Tuning a minibinder against a Porticoccaceae rhodanese domain

The target is a rhodanese domain-containing protein from an unclassified member of the Porticoccaceae. Its binding site is largely helical, with hydrophobic side chains bordered by charged residues and loops. The binder is a 93-residue miniprotein that presents two helices to this surface.

Target sequence: MSGLEFTLKNHMTLDKDLTPKKDIMHITSPRRGDVIIDVRHPSEIEDMPLDCYPDNKVICIPFFNLPEKARNLDRETSYLVFCGKGIMSRLHANLLRDRGFLHIGILKYTENKKAL

Starting binder: SRDIEELVDRLDRLRRIYRIVLFELVEKGGNREKVEEISEEILREMDEISQEIAWLYYGVYILGEELNEEEYERIVRKLDRVEELIKELERLL

A model of the two together, with the target as the first chain:
């Protein structure tokens, strides 16, 4: 299924005030049912595993695998894309939205948990 | 000066314009085959750009490498191409 086909099928997503250029939301507190996609390189995951969200499913799909692996993701599931500094998650959250994913956010990790 | 975030910002602006133009084309109808052809190329290019920016970012910010100027300029040229494709799409309105 082509990316345009997904976009056309999800016309409703494009209808909802996207004309005012509503950006993908940054979320600090995942809700029940949100699935976190950790797109960091495996070396980053090894250095700092994302284990502070026990109530949410976390799936690790490194950024270089996401374009292909997204084919197997459910378009209606709520996903929060995570990376360390926000650039990778921003890039890949938008990739998923362009492919017709209905509920995409960016998980913002707060540093004050370990600040000192 | 060269900044990876500027590449991401530009890509995001082009995505926004693309979505607006596509929405208007779907609302009006017509030219479906041509709209699909150009949009598929735009999406393919934006995916490639996203991956190239991600690798550039990884090299600089995770591995501590110097910014690869040739790769940066290649990404800029791909962004220019996407902009031209969006203008082609807009002409179908």
């Amino acid at each position: 299924m082509s990316g345009l086909e997904f976009t056309l099928k999800n016309h409703m997503t494009l209808d909802k005030d996207l004309t005012p250029k509503k950006d993908i939301m940054h979320i600090t507190s995942p809700r029940r049912g949100d699935v976190i996609i950790d797109v960091r390189h495996p070396s980053e995951i090894e250095d700092m595993p994302l284990d502070c969200y026990p109530d949410n499913k976390v799936i690790c799909i490194p950024f270089f695998n996401l374009p292909e692996k997204a084919r197997n993701l459910d378009r209606e599931t709520s996903y929060l894309v995570f990376c360390g500094k926000g650039i990778m998650s921003r890039l890949h959250a938008n990739l998923l939205r362009d492919r017709g994913f209905l509920h995409i956010g960016i998980l913002k990790y707060t540093e004050n948990k370990k600040a000192l | 000066s060269r900044d990876i975030e500027e590449l991401v910002d530009r890509l995001d602006r082009l995505r926004r314009i693309y979505r607006i133009v596509l929405f208007e084309l779907v609302e009006k109808g017509g030219n479906r085959e041509k709209v699909e052809e150009i949009s598929e190329e735009i999406l393919r290019e934006m995916d490639e750009i996203s991956q190239e920016i991600a690798w550039l970012y990884y090299g600089v910010y995770i591995l501590g490498e110097e910014l690869n100027e040739e790769e940066y300029e290649r990404i800029v040229r791909k962004l220019d191409r996407v902009e031209e494709l969006i203008k082609e799409l807009e002409r179908l309105l």

All structures and binding effects described here are computed, and none has been measured. Each design is compared with the parent sequence, meaning the best one so far. Changes are always made in the binder.

1. Asp12→Tyr/Leu43→Lys. In the starting binder, Asp12 forms a salt bridge with target Arg90, and Leu43 rests against target Asp98. The modelled interaction gets much weaker. Tyr12 lies against target Asn94, while Lys43 finds no lasting partner. The lost charge pair or the lost leucine packing could be responsible, and both changes are dropped.

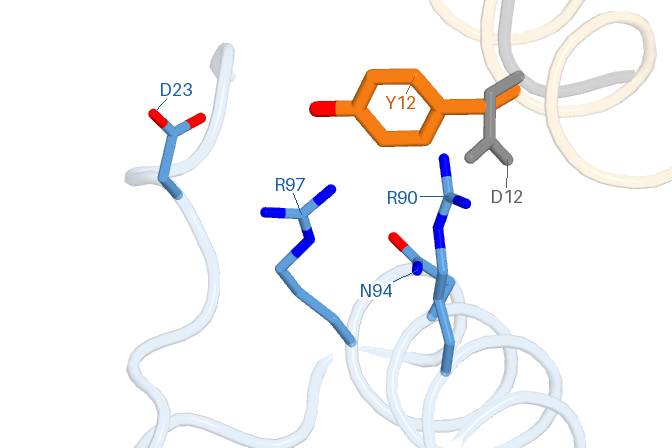
Asp12→Tyr near target Arg90 and Asn94, with the old binder overlaid on the new pose, the old side chain gray, the new one orange and target residues blue. These views use one predicted model apiece and draw its polar contacts as dashes; the text goes by what most predictions agree on, which may be fewer bonds.

2. Val26→Leu/Glu27→Gln. Val26 touches target Leu8, and Glu27 has no stable contact. The pair is predicted to be harmless, though without benefit, so the parent sequence stays. Leu26 only grazes target Met12 and Gln27 remains free, suggesting that this edge of the interface has some slack.

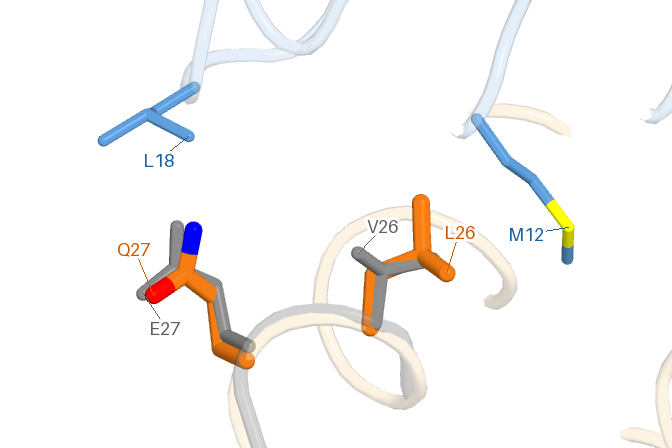
Val26→Leu/Glu27→Gln near target Met12 and Leu18, with the old binder overlaid on the new pose.

3. Glu5→Leu/Glu27→Asp. Glu5 lies against target Ile87 and pairs with target Arg90, while Glu27 is unengaged. Predicted binding hardly moves, and neither change is kept. Leu5 just brushes Ile87, and Asp27 hydrogen-bonds to target His11. Either the new bond offsets the lost salt bridge, or neither matters much.

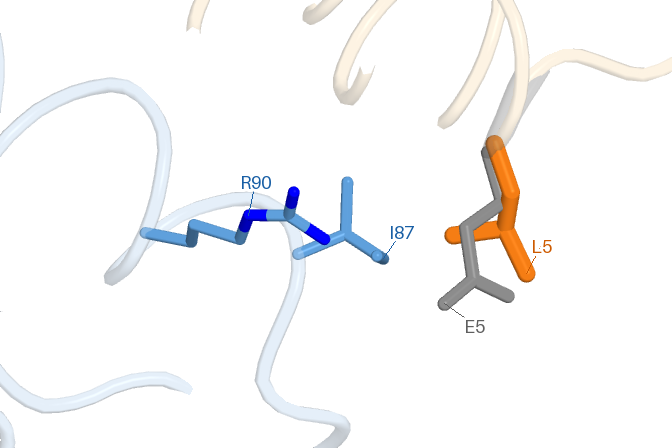
Glu5→Leu beside target Ile87 and Arg90.

4. Leu22→Phe/Ser50→Asp. Leu22 contacts target Leu4 and Thr7, and Ser50 scarcely reaches target Leu91. The predicted effect is neutral, leaving the parent sequence in place. Phe22 meets target His11 and Met12, while Asp50 sits against target Leu91 and Leu95 and hydrogen-bonds to His92. Binder Glu5 loses its salt bridge, so gains and losses may cancel.

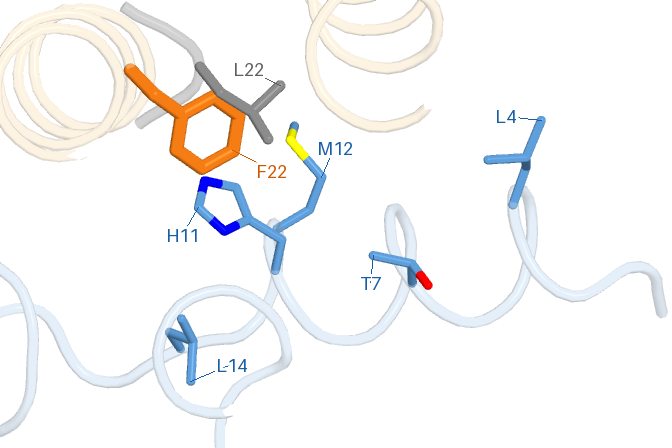
Leu22→Phe among target Leu4, Thr7, His11 and Met12.

5. Ser50→Thr/Ile62→Tyr. Both sit in the second helix, Ser50 barely meeting target Leu91 and Ile62 resting on target Glu44. The modelled interaction gets stronger, and this becomes the parent sequence. Thr50 packs against target Leu91, His92 and Leu95, plausibly helped by its extra methyl group. Tyr62 hydrogen-bonds to Glu44 and reaches target Lys85. Either change, or both, could supply the gain.

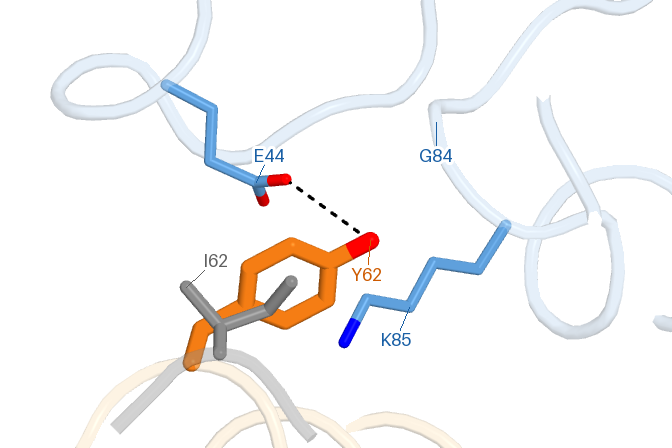
Ile62→Tyr beside target Glu44 and Lys85.

6. Leu11→Asp/Ala54→Glu. Leu11 grazes target Leu91, and Ala54 contacts target Phe63 and Met88. These changes are predicted to be advantageous, and both join the parent sequence. Asp11 remains marginal, but Glu54 extends along target Phe63, Pro67 and His92 and hydrogen-bonds to the histidine. That makes it the likelier contributor, although it is not tested alone. Binder Asp12 also trades its salt bridge to target Arg90 for a hydrogen bond to Asn94.

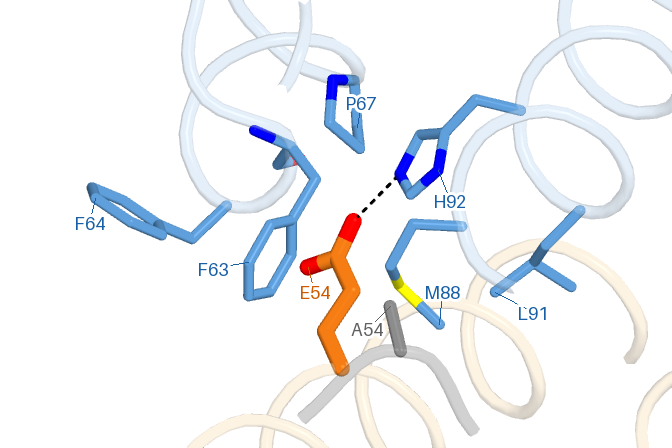
Ala54→Glu among target Phe63, Pro67, Met88 and His92.

7. Arg15→Tyr/Glu24→Tyr. Arg15 lies on target Asn94 and forms a salt bridge with Asp98, while Glu24 pairs with target Lys21. The predicted effect is strongly negative, and the design is set aside. Tyr15 still touches Asp98, and Tyr24 only skims target Leu18. Neutral rings cannot replace either charge pair, which probably explains the loss.

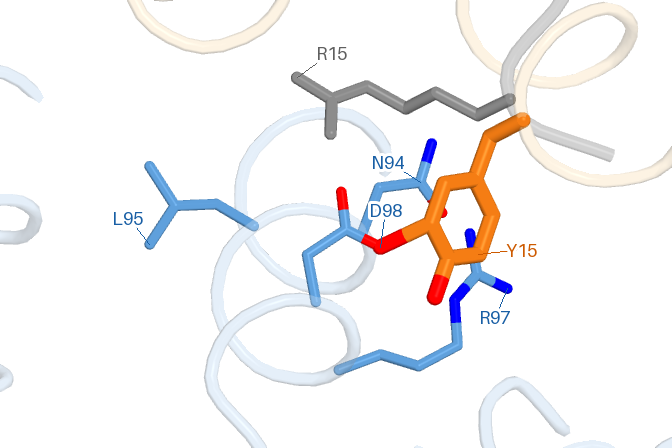
Arg15→Tyr near target Asn94 and Asp98.

8. Arg15→Thr/Val26→Leu. Arg15 pairs with target Asp98, and Val26 now rests on target His11. This combination is predicted to be very damaging and is discarded. Thr15 touches target Asn94 but loses Asp98, while Leu26 contacts target Leu8 and His11. Since Leu26 was tolerated in an earlier background, suspicion falls on losing the arginine.

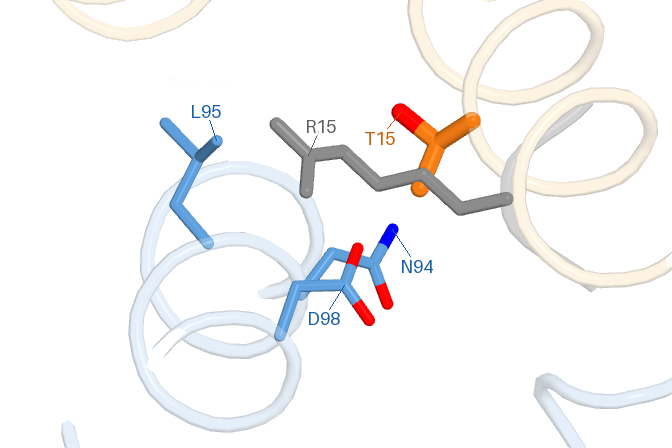
Arg15→Thr near target Asn94 and Asp98.

9. Leu22→Met/Tyr58→Phe. Leu22 now touches target Leu8, and Tyr58 hydrogen-bonds to target His41 while lying against Phe63 and Phe64. The changes are predicted to be tolerated, with no gain to carry forward. Met22 settles on target Leu4 and Thr7. Phe58 keeps both phenylalanine contacts but loses His41, so the tyrosine hydroxyl appears dispensable.

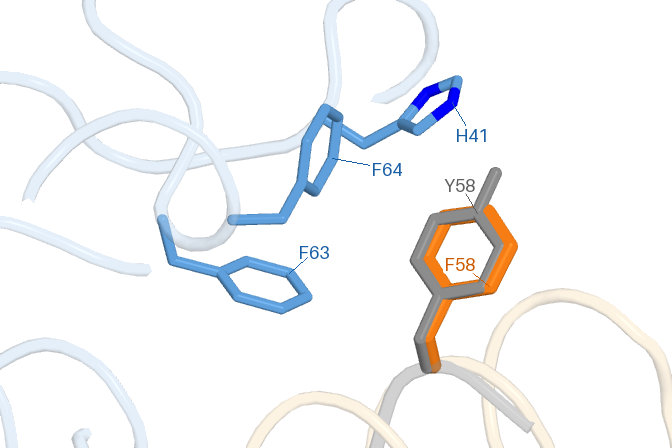
Tyr58→Phe beside target His41, Phe63 and Phe64.

10. Phe23→Ala/Tyr58→Trp. Phe23 spans target His11, Thr19, Pro20 and Lys21, and Tyr58 contacts target His41, Phe63 and Phe64. The modelled interaction weakens, so the parent sequence stands. Ala23 retains only Pro20, while Trp58 touches His41 and Phe64. Removing the broad ring at position 23 is a plausible cause, though the bulky tryptophan may contribute.

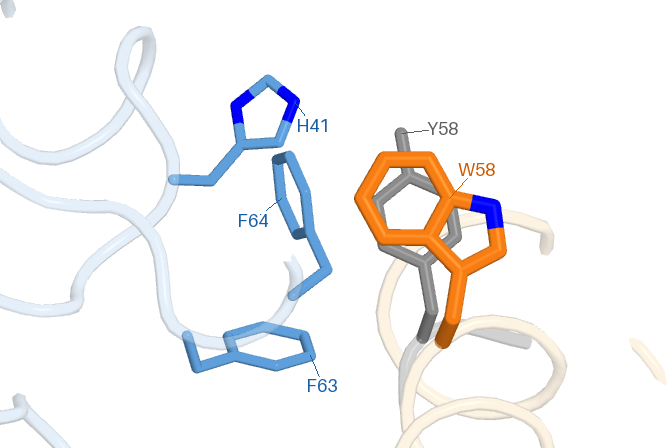
Tyr58→Trp beside target His41, Phe63 and Phe64.

11. Arg15→Tyr/Arg19→Tyr. Both arginines form salt bridges with target Asp98. Arg19 also hydrogen-bonds to target Asn94 and touches Pro20 and the like-charged Arg97. The pair is predicted to be harmful and is not kept. The binder shifts, and both tyrosines hydrogen-bond to Asp98, apparently an incomplete substitute for positive charge.

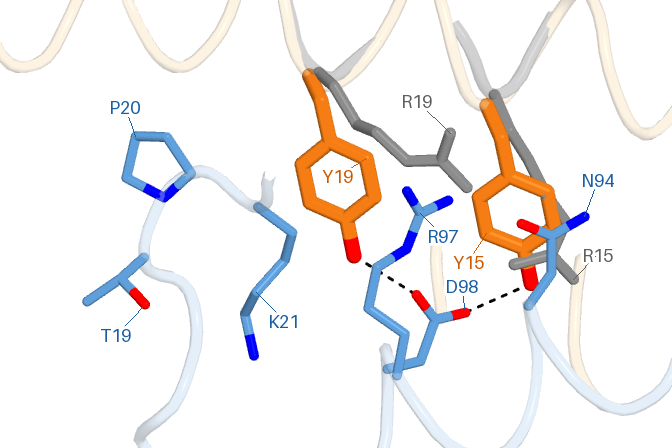
Arg15→Tyr/Arg19→Tyr near target Pro20, Asn94, Arg97 and Asp98, with the old binder overlaid on the new pose.

12. Leu22→His/Thr50→Glu. Leu22 meets target Leu8, and Thr50 sits on target Leu91 and Leu95. Binding is predicted to get far weaker, and both changes are dropped. His22 makes no lasting contact, while Glu50 keeps the leucines and hydrogen-bonds to target His92. Aspartate was tolerated here earlier, but glutamate is longer and now has binder Glu54 one turn away. Crowding, repulsion or lost packing at position 22 could each be involved.

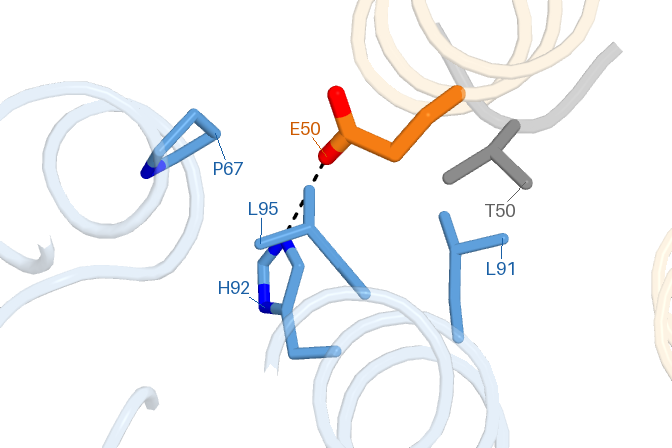
Thr50→Glu among target Leu91, His92 and Leu95.

13. Val8→Leu/Glu27→Pro. Val8 nestles against target Ile87 and Leu91, and Glu27 has no regular partner. The predicted effect is sharply negative, so the parent sequence is retained. Leu8 keeps those contacts and adds target Arg90, while Pro27 stays unengaged. The contacts do not explain the drop. Proline may disturb the first helix, as it lacks the backbone NH that helices use for hydrogen bonding.

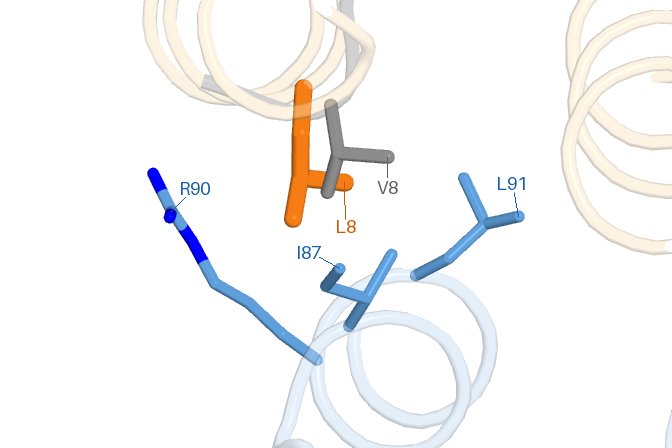
Val8→Leu beside target Ile87, Arg90 and Leu91.

14. Arg15→Gln/Asp47→Trp. Arg15 pairs with target Asp98, and Asp47 with the neighbouring target Arg99. The modelled interaction becomes much weaker, and the design is set aside. The binder shifts, with Gln15 touching target Asn94 and Trp47 lying on target Leu95. Losing both salt bridges probably outweighs the new packing.

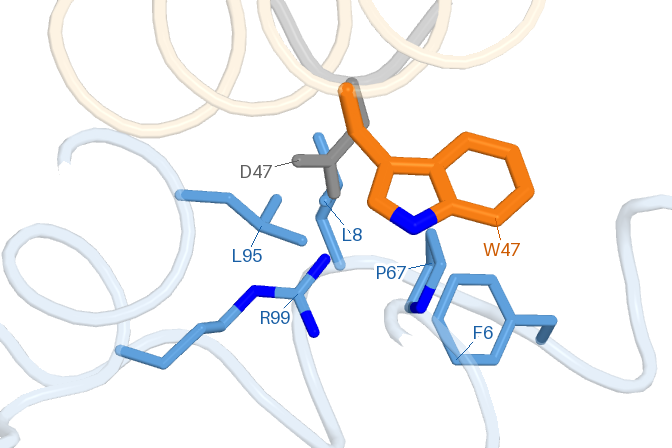
Arg15→Gln/Asp47→Trp, showing position 47 near target Leu95 and Arg99, with the old binder overlaid on the new pose.

15. Phe23→Ile/Tyr62→Ile. Phe23 covers target His11 and the loop around Pro20. Tyr62 contacts target His41 and Phe63 and hydrogen-bonds to Glu44. These changes are predicted to be damaging and are discarded. Ile23 merely brushes target Leu18, while Ile62 keeps His41 and Phe63 but loses Glu44. Both positions may need the reach of an aromatic side chain, though their effects cannot be separated.

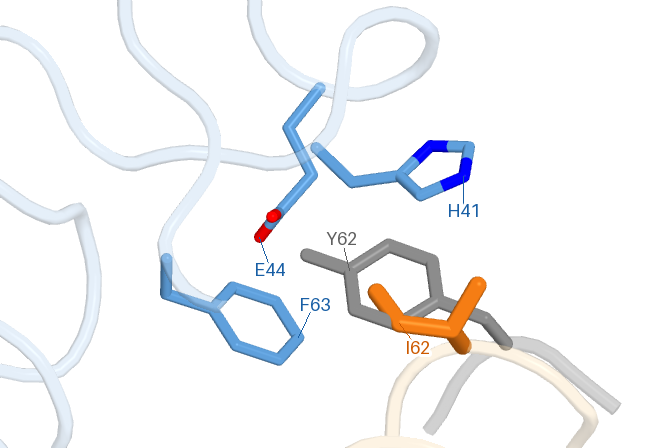
Tyr62→Ile beside target His41, Glu44 and Phe63.

16. Asp9→Tyr/Arg19→Leu. Asp9 pairs with target Arg90, while Arg19 bonds to target Asn94 and Asp98. The predicted effect is negative, and the parent sequence stays. Tyr9 has no stable partner, but binder Asp12 takes over the Arg90 bridge. Leu19 touches target His11 and Arg97 without replacing the arginine's polar bonds, making it the likelier cause.

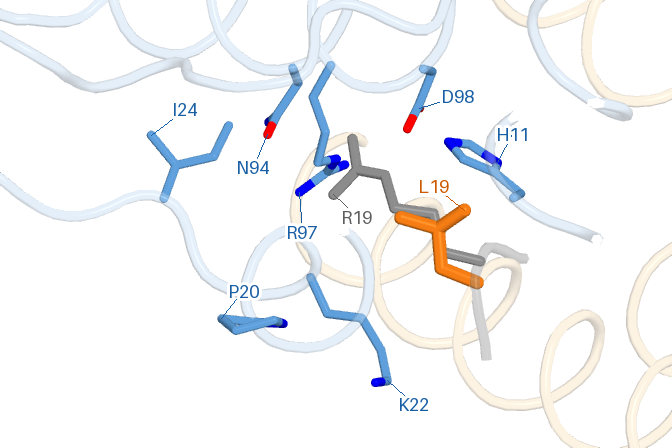
Arg19→Leu near target His11, Asn94, Arg97 and Asp98.

17. Arg32→Lys/Tyr58→Asp. Arg32 skims target Leu8 and Met12, and Tyr58 contacts target His41, Phe63 and Phe64. The pair is predicted to be harmless but no better, and is not adopted. Lys32 makes no regular contact, and Asp58 keeps only Phe63. Despite its extensive contacts, the ring at position 58 seems to contribute little.

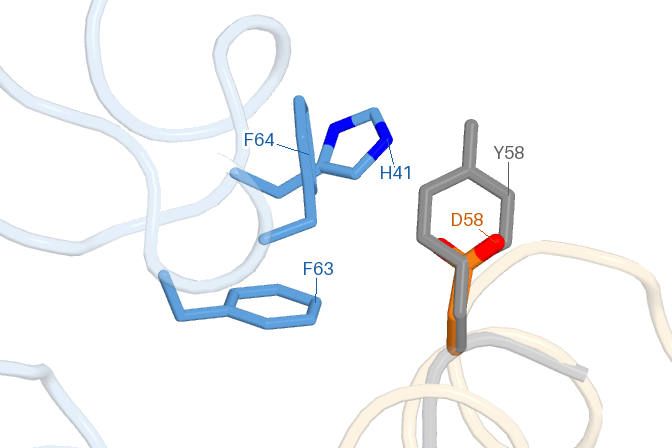
Tyr58→Asp near target His41, Phe63 and Phe64.

18. Asp9→Ile/Leu43→Met. Asp9 forms a salt bridge with target Arg90, and Leu43 now rests on target Leu4. The modelled interaction is essentially unchanged, so neither change is kept. Ile9 has no lasting partner, and Met43 touches target Asp98. Binder Asp12 again picks up Arg90, which may cover for the missing aspartate.

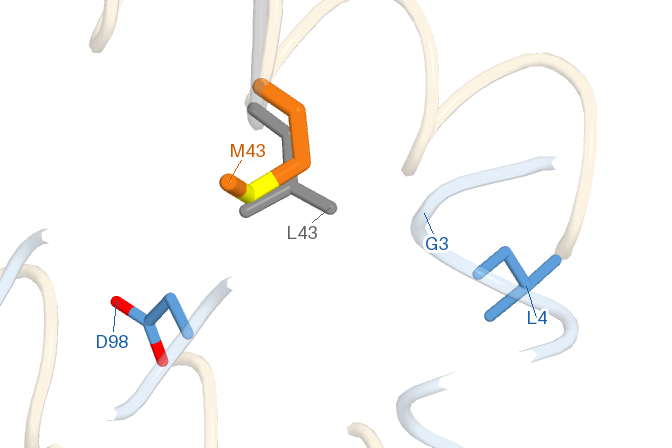
Leu43→Met near target Leu4 and Asp98.

The best sequence overall is design 6, carrying Leu11→Asp/Ser50→Thr/Ala54→Glu/Ile62→Tyr. Its predicted binding is far stronger than that of the starting binder, and its interface is modelled with confidence.

Final binder: SRDIEELVDRDDRLRRIYRIVLFELVEKGGNREKVEEISEEILREMDEITQEIEWLYYGVYYLGEELNEEEYERIVRKLDRVEELIKELERLL

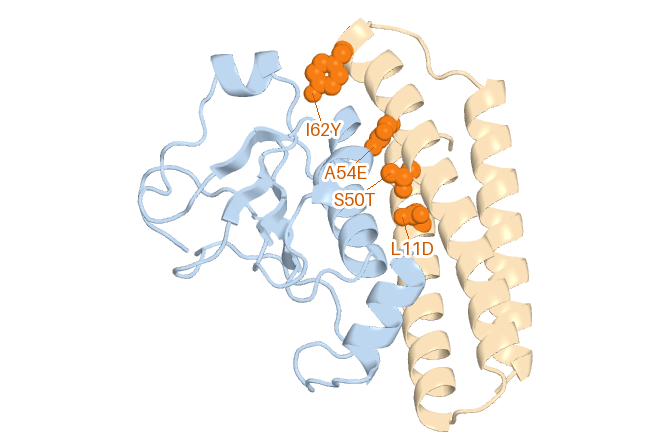
The final complex, with the target pale blue, the binder pale orange and side chains that differ from the start shown as orange spheres.

The predictions most consistently favor positive charge facing target Asp98. Every design that replaces binder Arg15 or Arg19 does worse, though each includes a second change. On the same helix, they favor a broad aromatic ring at position 23, against target His11 and the Pro20 loop, and a hydrophobic side chain at position 22.

On the second helix, the predictions favor a compact threonine at position 50 against target Leu91 and Leu95, a glutamate at 54 reaching target His92, and a tyrosine at 62 bonding to target Glu44. Keeping binder Asp47 opposite target Arg99, and Val8 against target Ile87 and Leu91, is also the cautious choice. Binder positions 5, 9, 26, 32 and 58 look more forgiving.

The predictions argue against trading the charge pairs at target Asp98 and Arg99 for neutral contacts, or shrinking the ring at binder position 23. With less certainty, they also disfavor proline at 27, glutamate at 50 alongside Glu54, and the combination of Tyr12 with Lys43.